Scientist: The target is chloroplastic FAD synthetase 1 (RIBF1) from Arabidopsis thaliana: AEGLSPVAGGIVALGKFDALHIGHRELAIQAARIGTPYLLSFVGLAEVLGWKPRAPIVAKCDRKRVLSSWASYCGNIAPVEFEIEFASVRHLNPQQFVEKLSRELRVCGVVAGENYRFGYRASGDASELVRLCKDFGISAYIINSVMDKNQVSVNTEEEDSKSKERGQVSSTRVRHALAAGDVRYVTELLGRPHRVISRTRTQDLTSKRGRISLQTSSLLNLPPGNGVYKACSLIVGDKHPISCKVIVDTSNLYIETEEERFHNSDESQEFQLLGIEFG

The starting minibinder is: SPELRDLVQEYMELAEELRKLAKETGDELLKQAAEKISEAIDLLTRAYEIDGGDWELFDLVFEAMQLLDEAKRLIEQAVKT

The predicted pose of the binder on its target:
């Protein structure tokens, strides 16, 4: 049929899916309980603003792997991400956006968090989403925030952070945990180890003095803060992970492993993707 | 294109210089300019750290840019005198 959108008849999770953290996963799970799950992501905001985008939490090339890992939570159907250029929707008011979902994209329903804001000047909230969806004949489901279960132990630092203890899992919390080098906490927030992707020259995969040296400028997503990370895994191609230690500094990332035969790549290619999991 | 974090730092330094100059000269236009830059910094800092959607980020940045334009006009006016 002419005009059939990729998300027609589906249940679309609405939000900003930069981290794909456990709160985002919950939206996908709830969408999957209702119908075919999709994530609706906007792209191109930095271009609209004329600014350099900040480093993503999840590398673009790694997003499908993460979403595929959610299949077991989603009735064995991995949610599919659909991207819309922000420039094409930035001017729409809340009613116009819901009209687009209903009439142009032909979604069957939407799932959003309780703090969801949308439409020009962020003028729409979750309750307006529900009202407008009813007017346009699509179902709307508002999902409670996933709470951060990381309890600060009793008295030492709890007073300073008490106002933050009730906070929801968020991309901001993930970014702060990464900056602090707290990769175990990052794992809890993401529901998976954080994976950093490097677009690495094949020649740089050769160990020198017992380490591989990468420039932080070769990373496709946000690394943890400067520090030494002893329980990491190096992923080259589709082989089993190789245990390693990783040292992060401002300009470089150093990988130390006992394995010297880990570059299993086609040496005719100039660049290869290297995965580094922290924790 | 500059990173948002670098822009915030540059504007913080400018606001501090304007406050010092306003105090030394008594210039109300420079004082008002510093206040608008400080307000813009608050909005940009929120845009960098808030876990909001694209519309929320756009709205915060747009308002900050308007405040920076106003501050620029105030500074230009003060320099003419």
């Amino acid at each position: 049929a002419e005009g059939l959108s990729p998300v027609a008849g589906g249940i679309v999770a609405l939000g900003k899916f930069d981290a794909l953290h456990i709160g985002h996963r919950e939206l996908a799970i709830q969408a999957a309980r209702i119908g075919t799950p999709y994530l609706l992501s906007f792209v191109g905001l930095a271009e609209v603003l004329g600014w350099k985008p900040r480093a993503p939490i999840v590398a673009k090339c790694d997003r499908k792997r993460v979403l595929s890992s959610w299949a077991s939570y989603c009735g064995n159907i991995a949610p599919v991400e659909f991207e819309i250029e922000f420039a094409s929707v930035r001017h729409l008011n809340p009613q116009q956006f819901v009209e687009k979902l209903s009439r142009e994209l032909r979604v069957c329903g939407v799932v959003a968090g309780e703090n969801y804001r949308f439409g020009y000047r962020a003028s729409g909230d979750a309750s307006e989403l529900v009202r407008l969806c009813k007017d346009f004949g699509i179902s709307a489901y508002i999902i409670n925030s996933v709470m951060d279960k990381n309890q600060v132990s009793v008295n030492t630092e709890e007073e300073d952070s008490k106002s933050k203890e009730r906070g929801q899992v968020s991309s901001t919390r993930v970014r702060h945990a990464l900056a602090a080098g707290d990769v175990r906490y990052v794992t809890e927030l993401l529901g998976r180890p954080h994976r950093v992707i490097s677009r690495t020259r094949t020649q740089d995969l050769t160990s020198k003095r017992g380490r591989i040296s990468l420039q932080t400028s070769s990373l496709l997503n946000l690394p943890p803060g400067n520090g030494v990370y002893k329980a990491c895994s190096l992923i080259v191609g589709d082989k089993h992970p190789i245990s390693c230690k990783v040292i992060v500094d401002t300009s470089n990332l150093y990988i130390e492993t006992e394995e010297e035969r880990f570059h299993n790549s086609d040496e005719s290619q100039e660049f290869q993707l290297l995965g580094i999991e922290f924790g | 294109s500059p990173e948002l974090r670098d822009l915030v730092q540059e504007y913080m330094e400018l606001a501090e210089e304007l406050r010092k100059l306003a105090k030394e000269t008594g210039d109300e236009l420079l004082k008002q300019a510093a206040e608008k830059i400080s307000e813009a910094i608050d909005l940009l800092t929120r845009a960098y750290e808030i876990d909001g959607g694209d519309w929320e980020l756009f709205d915060l940045v747009f308002e900050a840019m308007q405040l920076l334009d106003e501050a620029k006009r105030l500074i230009e006016q003060a320099v003419k005198t």

All structures and changes in binding discussed here are computed predictions, not measurements.

The first trial is F58L, in the binder's third helix. What happens?

Colleague: The modelled interaction gets stronger, and F58L enters the baseline. Phenylalanine lies against target L45, V48, L49, F86 and R90, whereas leucine here keeps only F86. Meanwhile, binder P2 and E3 gain contacts with target K52. A smaller hydrophobic side chain may let the binder settle better overall.

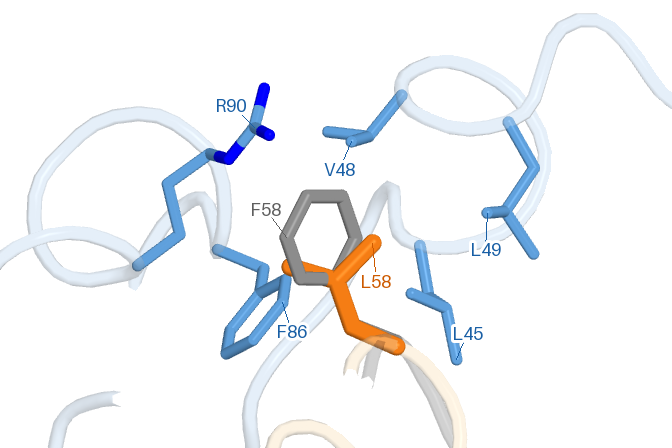
F58L beside target L45, V48, L49, F86 and R90, with the old side chain gray, the new one orange and target residues blue. Throughout, dashed lines are the polar contacts of just the one model drawn; some don't hold up in repeat predictions, and the text doesn't count them.

Scientist: What about L4F, in the first helix?

Colleague: Predicted binding is about the same, so leucine stays. Either side chain rests on target W51, and the ring finds no new partner. Small gains elsewhere come with lost contacts at the binder's N-terminus.

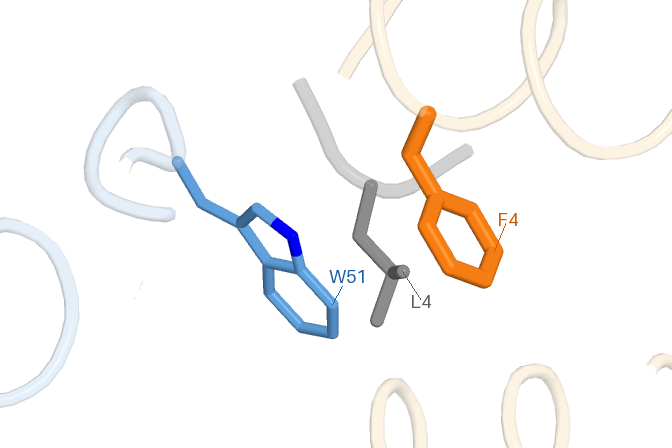
L4F beside target W51.

Scientist: And G53S, in the loop before the third helix?

Colleague: The calculation shows no real preference, and the baseline keeps glycine. Glycine grazes target K16, while serine hydrogen-bonds to the backbone of target R117. That bond may only repay the cost of taking polar groups out of water.

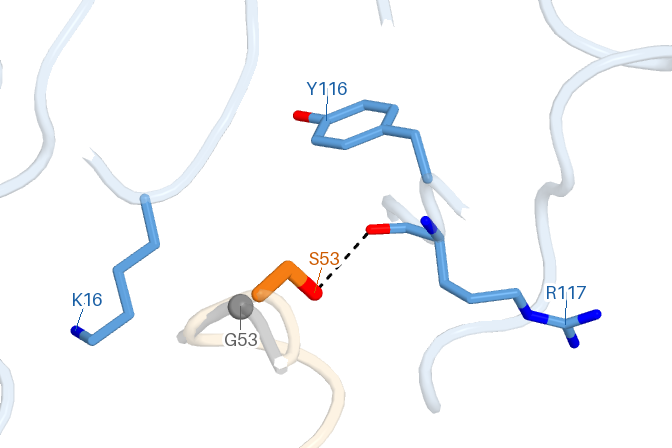
G53S with target K16, Y116 and R117.

Scientist: How does L58M/F62Y fare?

Colleague: It leaves the modelled interaction essentially unchanged and is not kept. The flexible methionine reaches target V48 and L49 as well as F86, and tyrosine leans on target R121 as phenylalanine does. Touching more of the hydrophobic patch brings no evident benefit in this pair.

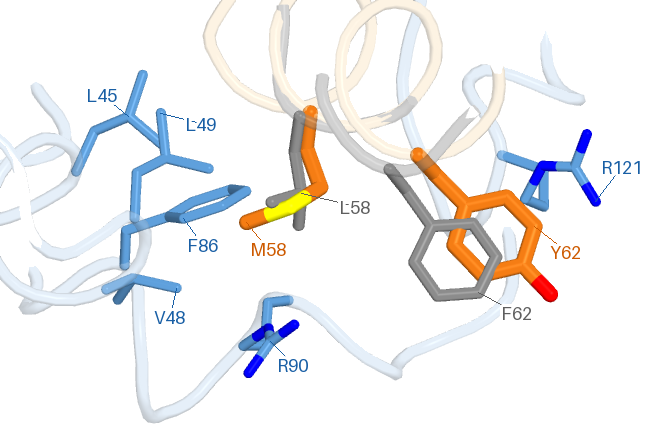
L58M/F62Y with target L45, V48, L49, F86, R90 and R121.

Scientist: And L58F/F62Y?

Colleague: That pair is slightly disfavored by the calculation, so the baseline stands. Binder F58 regains its broad contacts, but Y62 gives up target R121 and only brushes target Y120. Binder W55 loses target F97 and its hydrogen bond to the target R90 backbone. Only position 58 differs from the previous trial, suggesting that a ring there disturbs the nearby tryptophan.

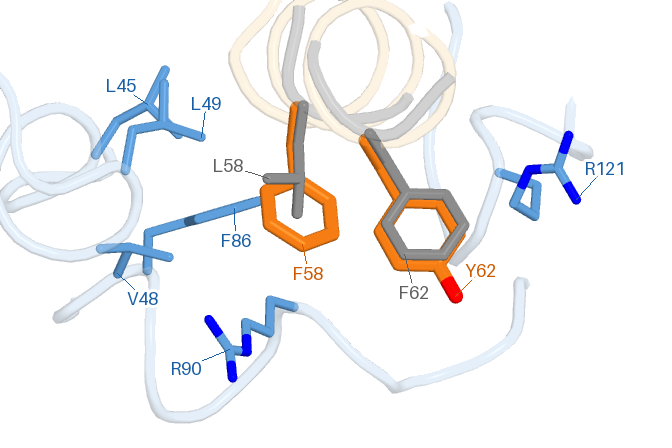
L58F/F62Y with target L45, V48, L49, F86, R90 and R121.

Scientist: What does P2W do at the binder's N-terminus?

Colleague: Predicted binding hardly moves, and proline remains. Tryptophan preserves the backbone hydrogen bond with target K52 and adds contact with target W51. However, binder L7 loses that same residue, so the contacts seem mainly to be redistributed.

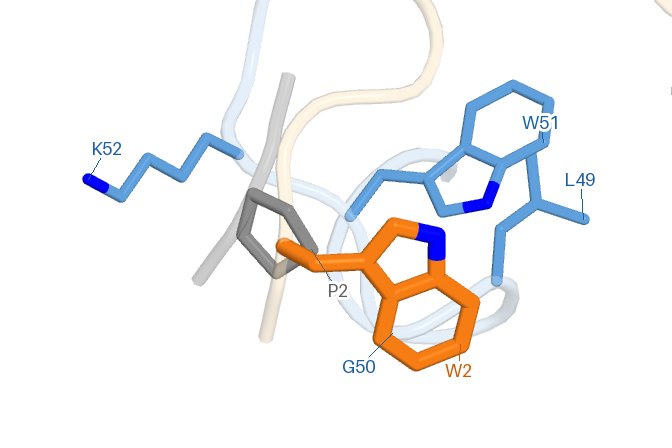
P2W near target L49, G50, W51 and K52.

Scientist: What about L57I, in the third helix?

Colleague: This replacement is predicted to improve binding slightly and joins the baseline. Both isomers touch target L45, and some of the binder's N-terminal contacts disappear, so the contacts do not explain the gain. Branching closer to the backbone may suit this spot.

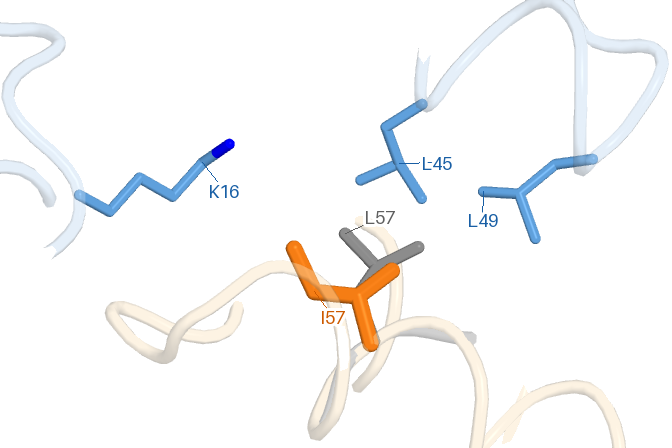
L57I with target K16, L45 and L49.

Scientist: What comes of I57L/D59Q?

Colleague: The design is predicted to bind far more weakly, and the pair is dropped. In the baseline, binder I57 meets target L45, and binder D59 forms a salt bridge with target R121. The variant cannot be placed reliably on the target, so its contacts are unknown. Losing the negative charge is a plausible cause, though D59Q is not tested alone.

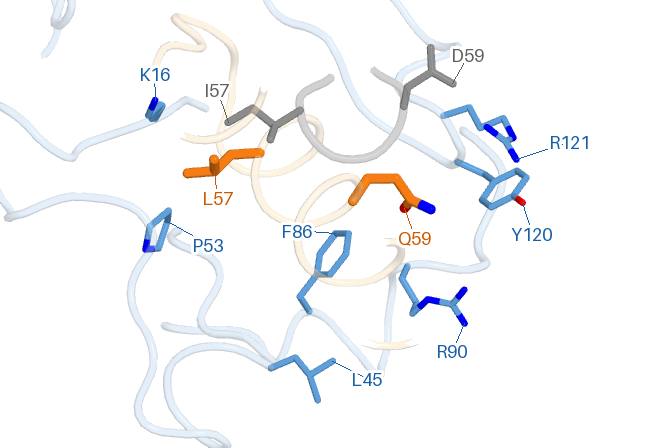
I57L/D59Q with target residues including K16, L45, F86, R90 and R121.

Scientist: And I57L/V61I?

Colleague: The modelled interaction gets weaker, so neither is adopted. Binder position 57 still meets target L45, and position 61 still meets target L49 and W51. The binder's S1 gains contacts, but its Y48 and D51 lose hydrogen bonds to target R54 and T172, respectively. Extra bulk at 61 might shift the binder, adding to the small cost of leucine at 57.

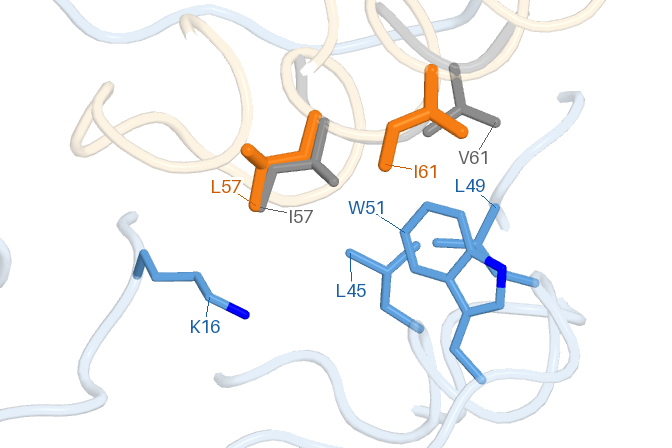
I57L/V61I with target K16, L45, L49 and W51.

Scientist: How about R5E/I57L?

Colleague: It is predicted to impair binding and is set aside. Binder position 5 has no lasting target contact with either charge, and position 57 stays against target L45. Binder D51 again loses its bond to the target T172 backbone, while binder W55 gains one to the target V89 backbone. These contacts leave the role of the charge reversal unclear.

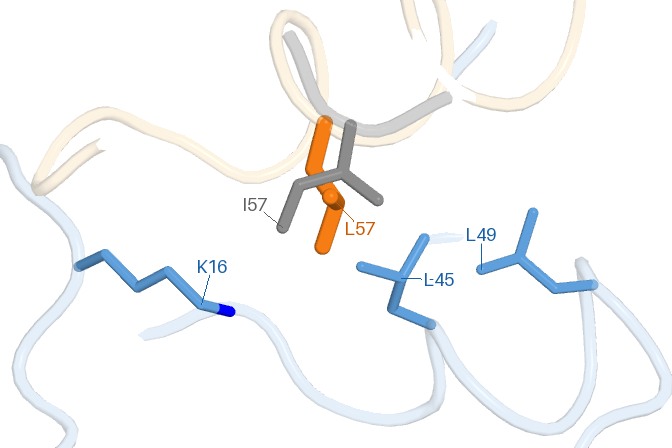
I57L with target K16, L45 and L49.

Scientist: And I57L/D59E?

Colleague: This is disfavored by the calculation, and the baseline holds. Glutamate keeps the salt bridge to target R121 and leucine keeps target L45, so the contacts offer no clear cause. Still, the loss is smaller than with I57L/D59Q, which suggests that negative charge at binder position 59 matters.

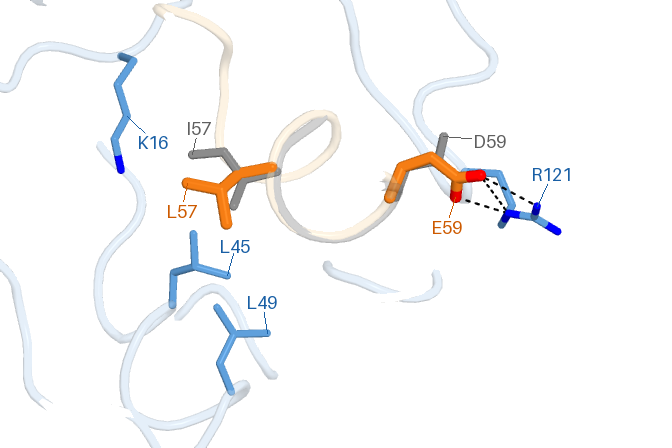
I57L/D59E with target K16, L45, L49 and R121.

Scientist: What happens with E3S/G53T/V61A?

Colleague: The design is predicted to bind more tightly, and all three enter the baseline. Serine touches target K52 as glutamate does. Threonine bonds to the target R117 backbone and also rests against target Y116, a contact that G53S lacks. Alanine keeps target W51 but lets go of L49. Elsewhere, binder E49 gains a hydrogen bond to target H176, while binder D51 and W55 each lose one. Threonine's methyl group may help, but no replacement can be credited separately.

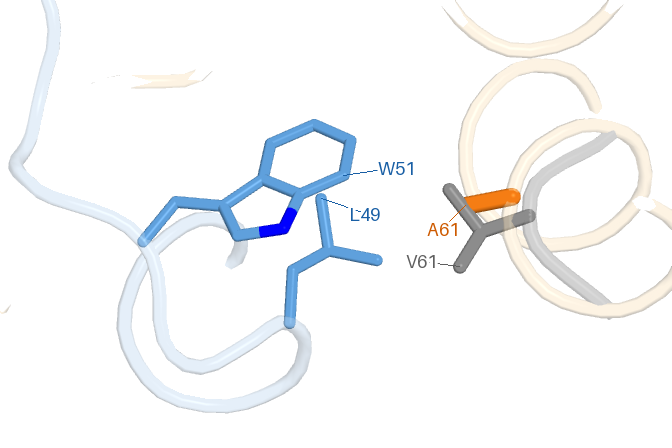
V61A beside target L49 and W51.

Scientist: What about S1K/D6E/A61V?

Colleague: There is no appreciable change in predicted binding, so none is kept. Binder position 1 trades target W51 for G50, position 6 has no stable contact either way, and valine recovers target L49. This hints that alanine at 61 is not essential, although the accompanying replacements could mask an effect.

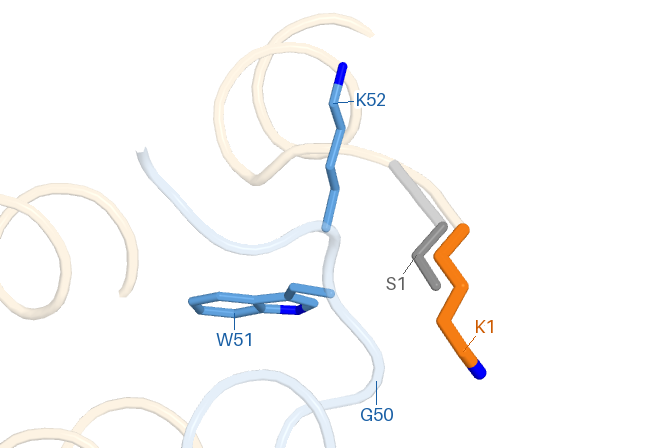
S1K near target G50, W51 and K52.

Scientist: And T45L/Q66E, in the binder's second and third helices?

Colleague: The calculation rates it about level with the baseline, which stays. Neither position engages the target consistently, before or after. Binder R46 comes near the like-charged target K162, and binder W55 loses contact with target R90, with little apparent net effect.

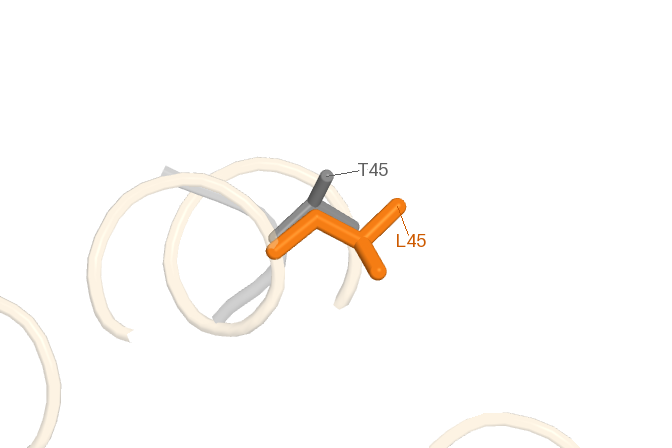
T45L on the binder, with no target residue close enough to be drawn.

Scientist: How does S1K/F62M turn out?

Colleague: The modelled interaction is about as strong as before, and the pair is not carried forward. Lysine again meets target G50 in place of W51. Binder F62 has no steady partner in this baseline, and methionine only skims target R90, Y120 and R121. Binder E49 loses its bond to target H176, and binder D59 its salt bridge to target R121, a caution against treating either as indispensable.

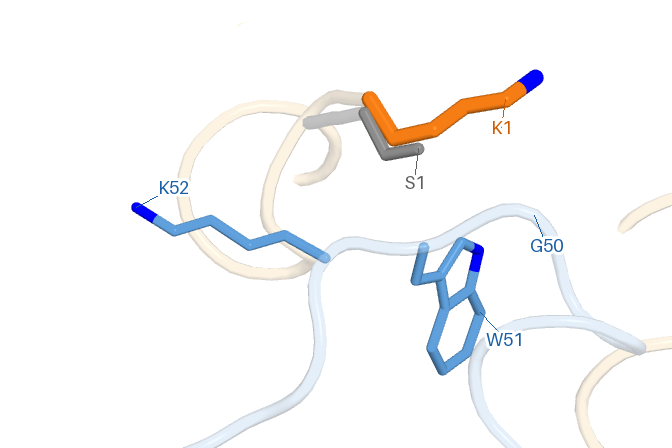
S1K beside target G50, W51 and K52.

Scientist: Which design comes out best overall?

Colleague: The one carrying E3S/G53T/L57I/F58L/V61A. It is predicted to bind far more tightly than the start, with moderate confidence in the modelled interface. Its sequence is: SPSLRDLVQEYMELAEELRKLAKETGDELLKQAAEKISEAIDLLTRAYEIDGTDWEILDLAFEAMQLLDEAKRLIEQAVKT

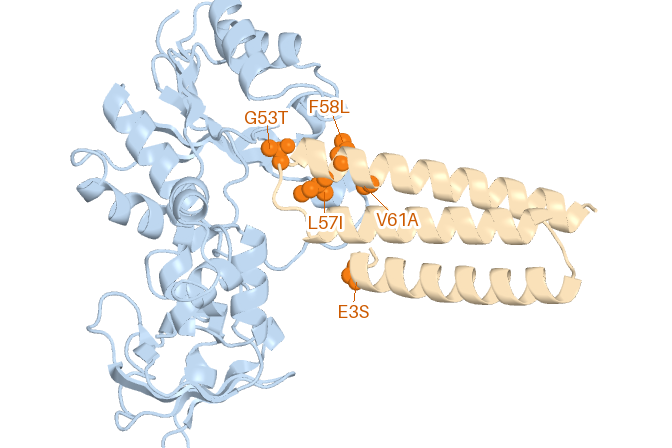
The whole final complex, with the target pale blue, the binder pale orange and side chains that differ from the start as orange spheres.

Scientist: So what does this target want from a binder?

Colleague: The predictions favor an interface built on the binder's third helix and the loop before it. Binder W55 sits among target F42, F86, V89, F97 and F118, while binder D54 pairs with target K16. Binder Y48, E49 and D51 supply hydrogen bonds. None of these is replaced in any trial, so their importance is inferred from contacts alone. At a second patch, binder L4, L7, L44 and A61 gather around target W51.

Among the varied binder positions, the calculation favors medium-sized hydrophobic side chains: leucine over phenylalanine at 58 and, slightly, isoleucine over leucine at 57. It also favors an acidic residue at 59, facing target R121, and threonine at 53 in combination with serine at 3 and alanine at 61.

The predictions argue against returning to leucine at 57, especially while neutralizing 59, and show no reward for aromatic rings at 2 or 4. Fit appears to matter more here than touching additional residues.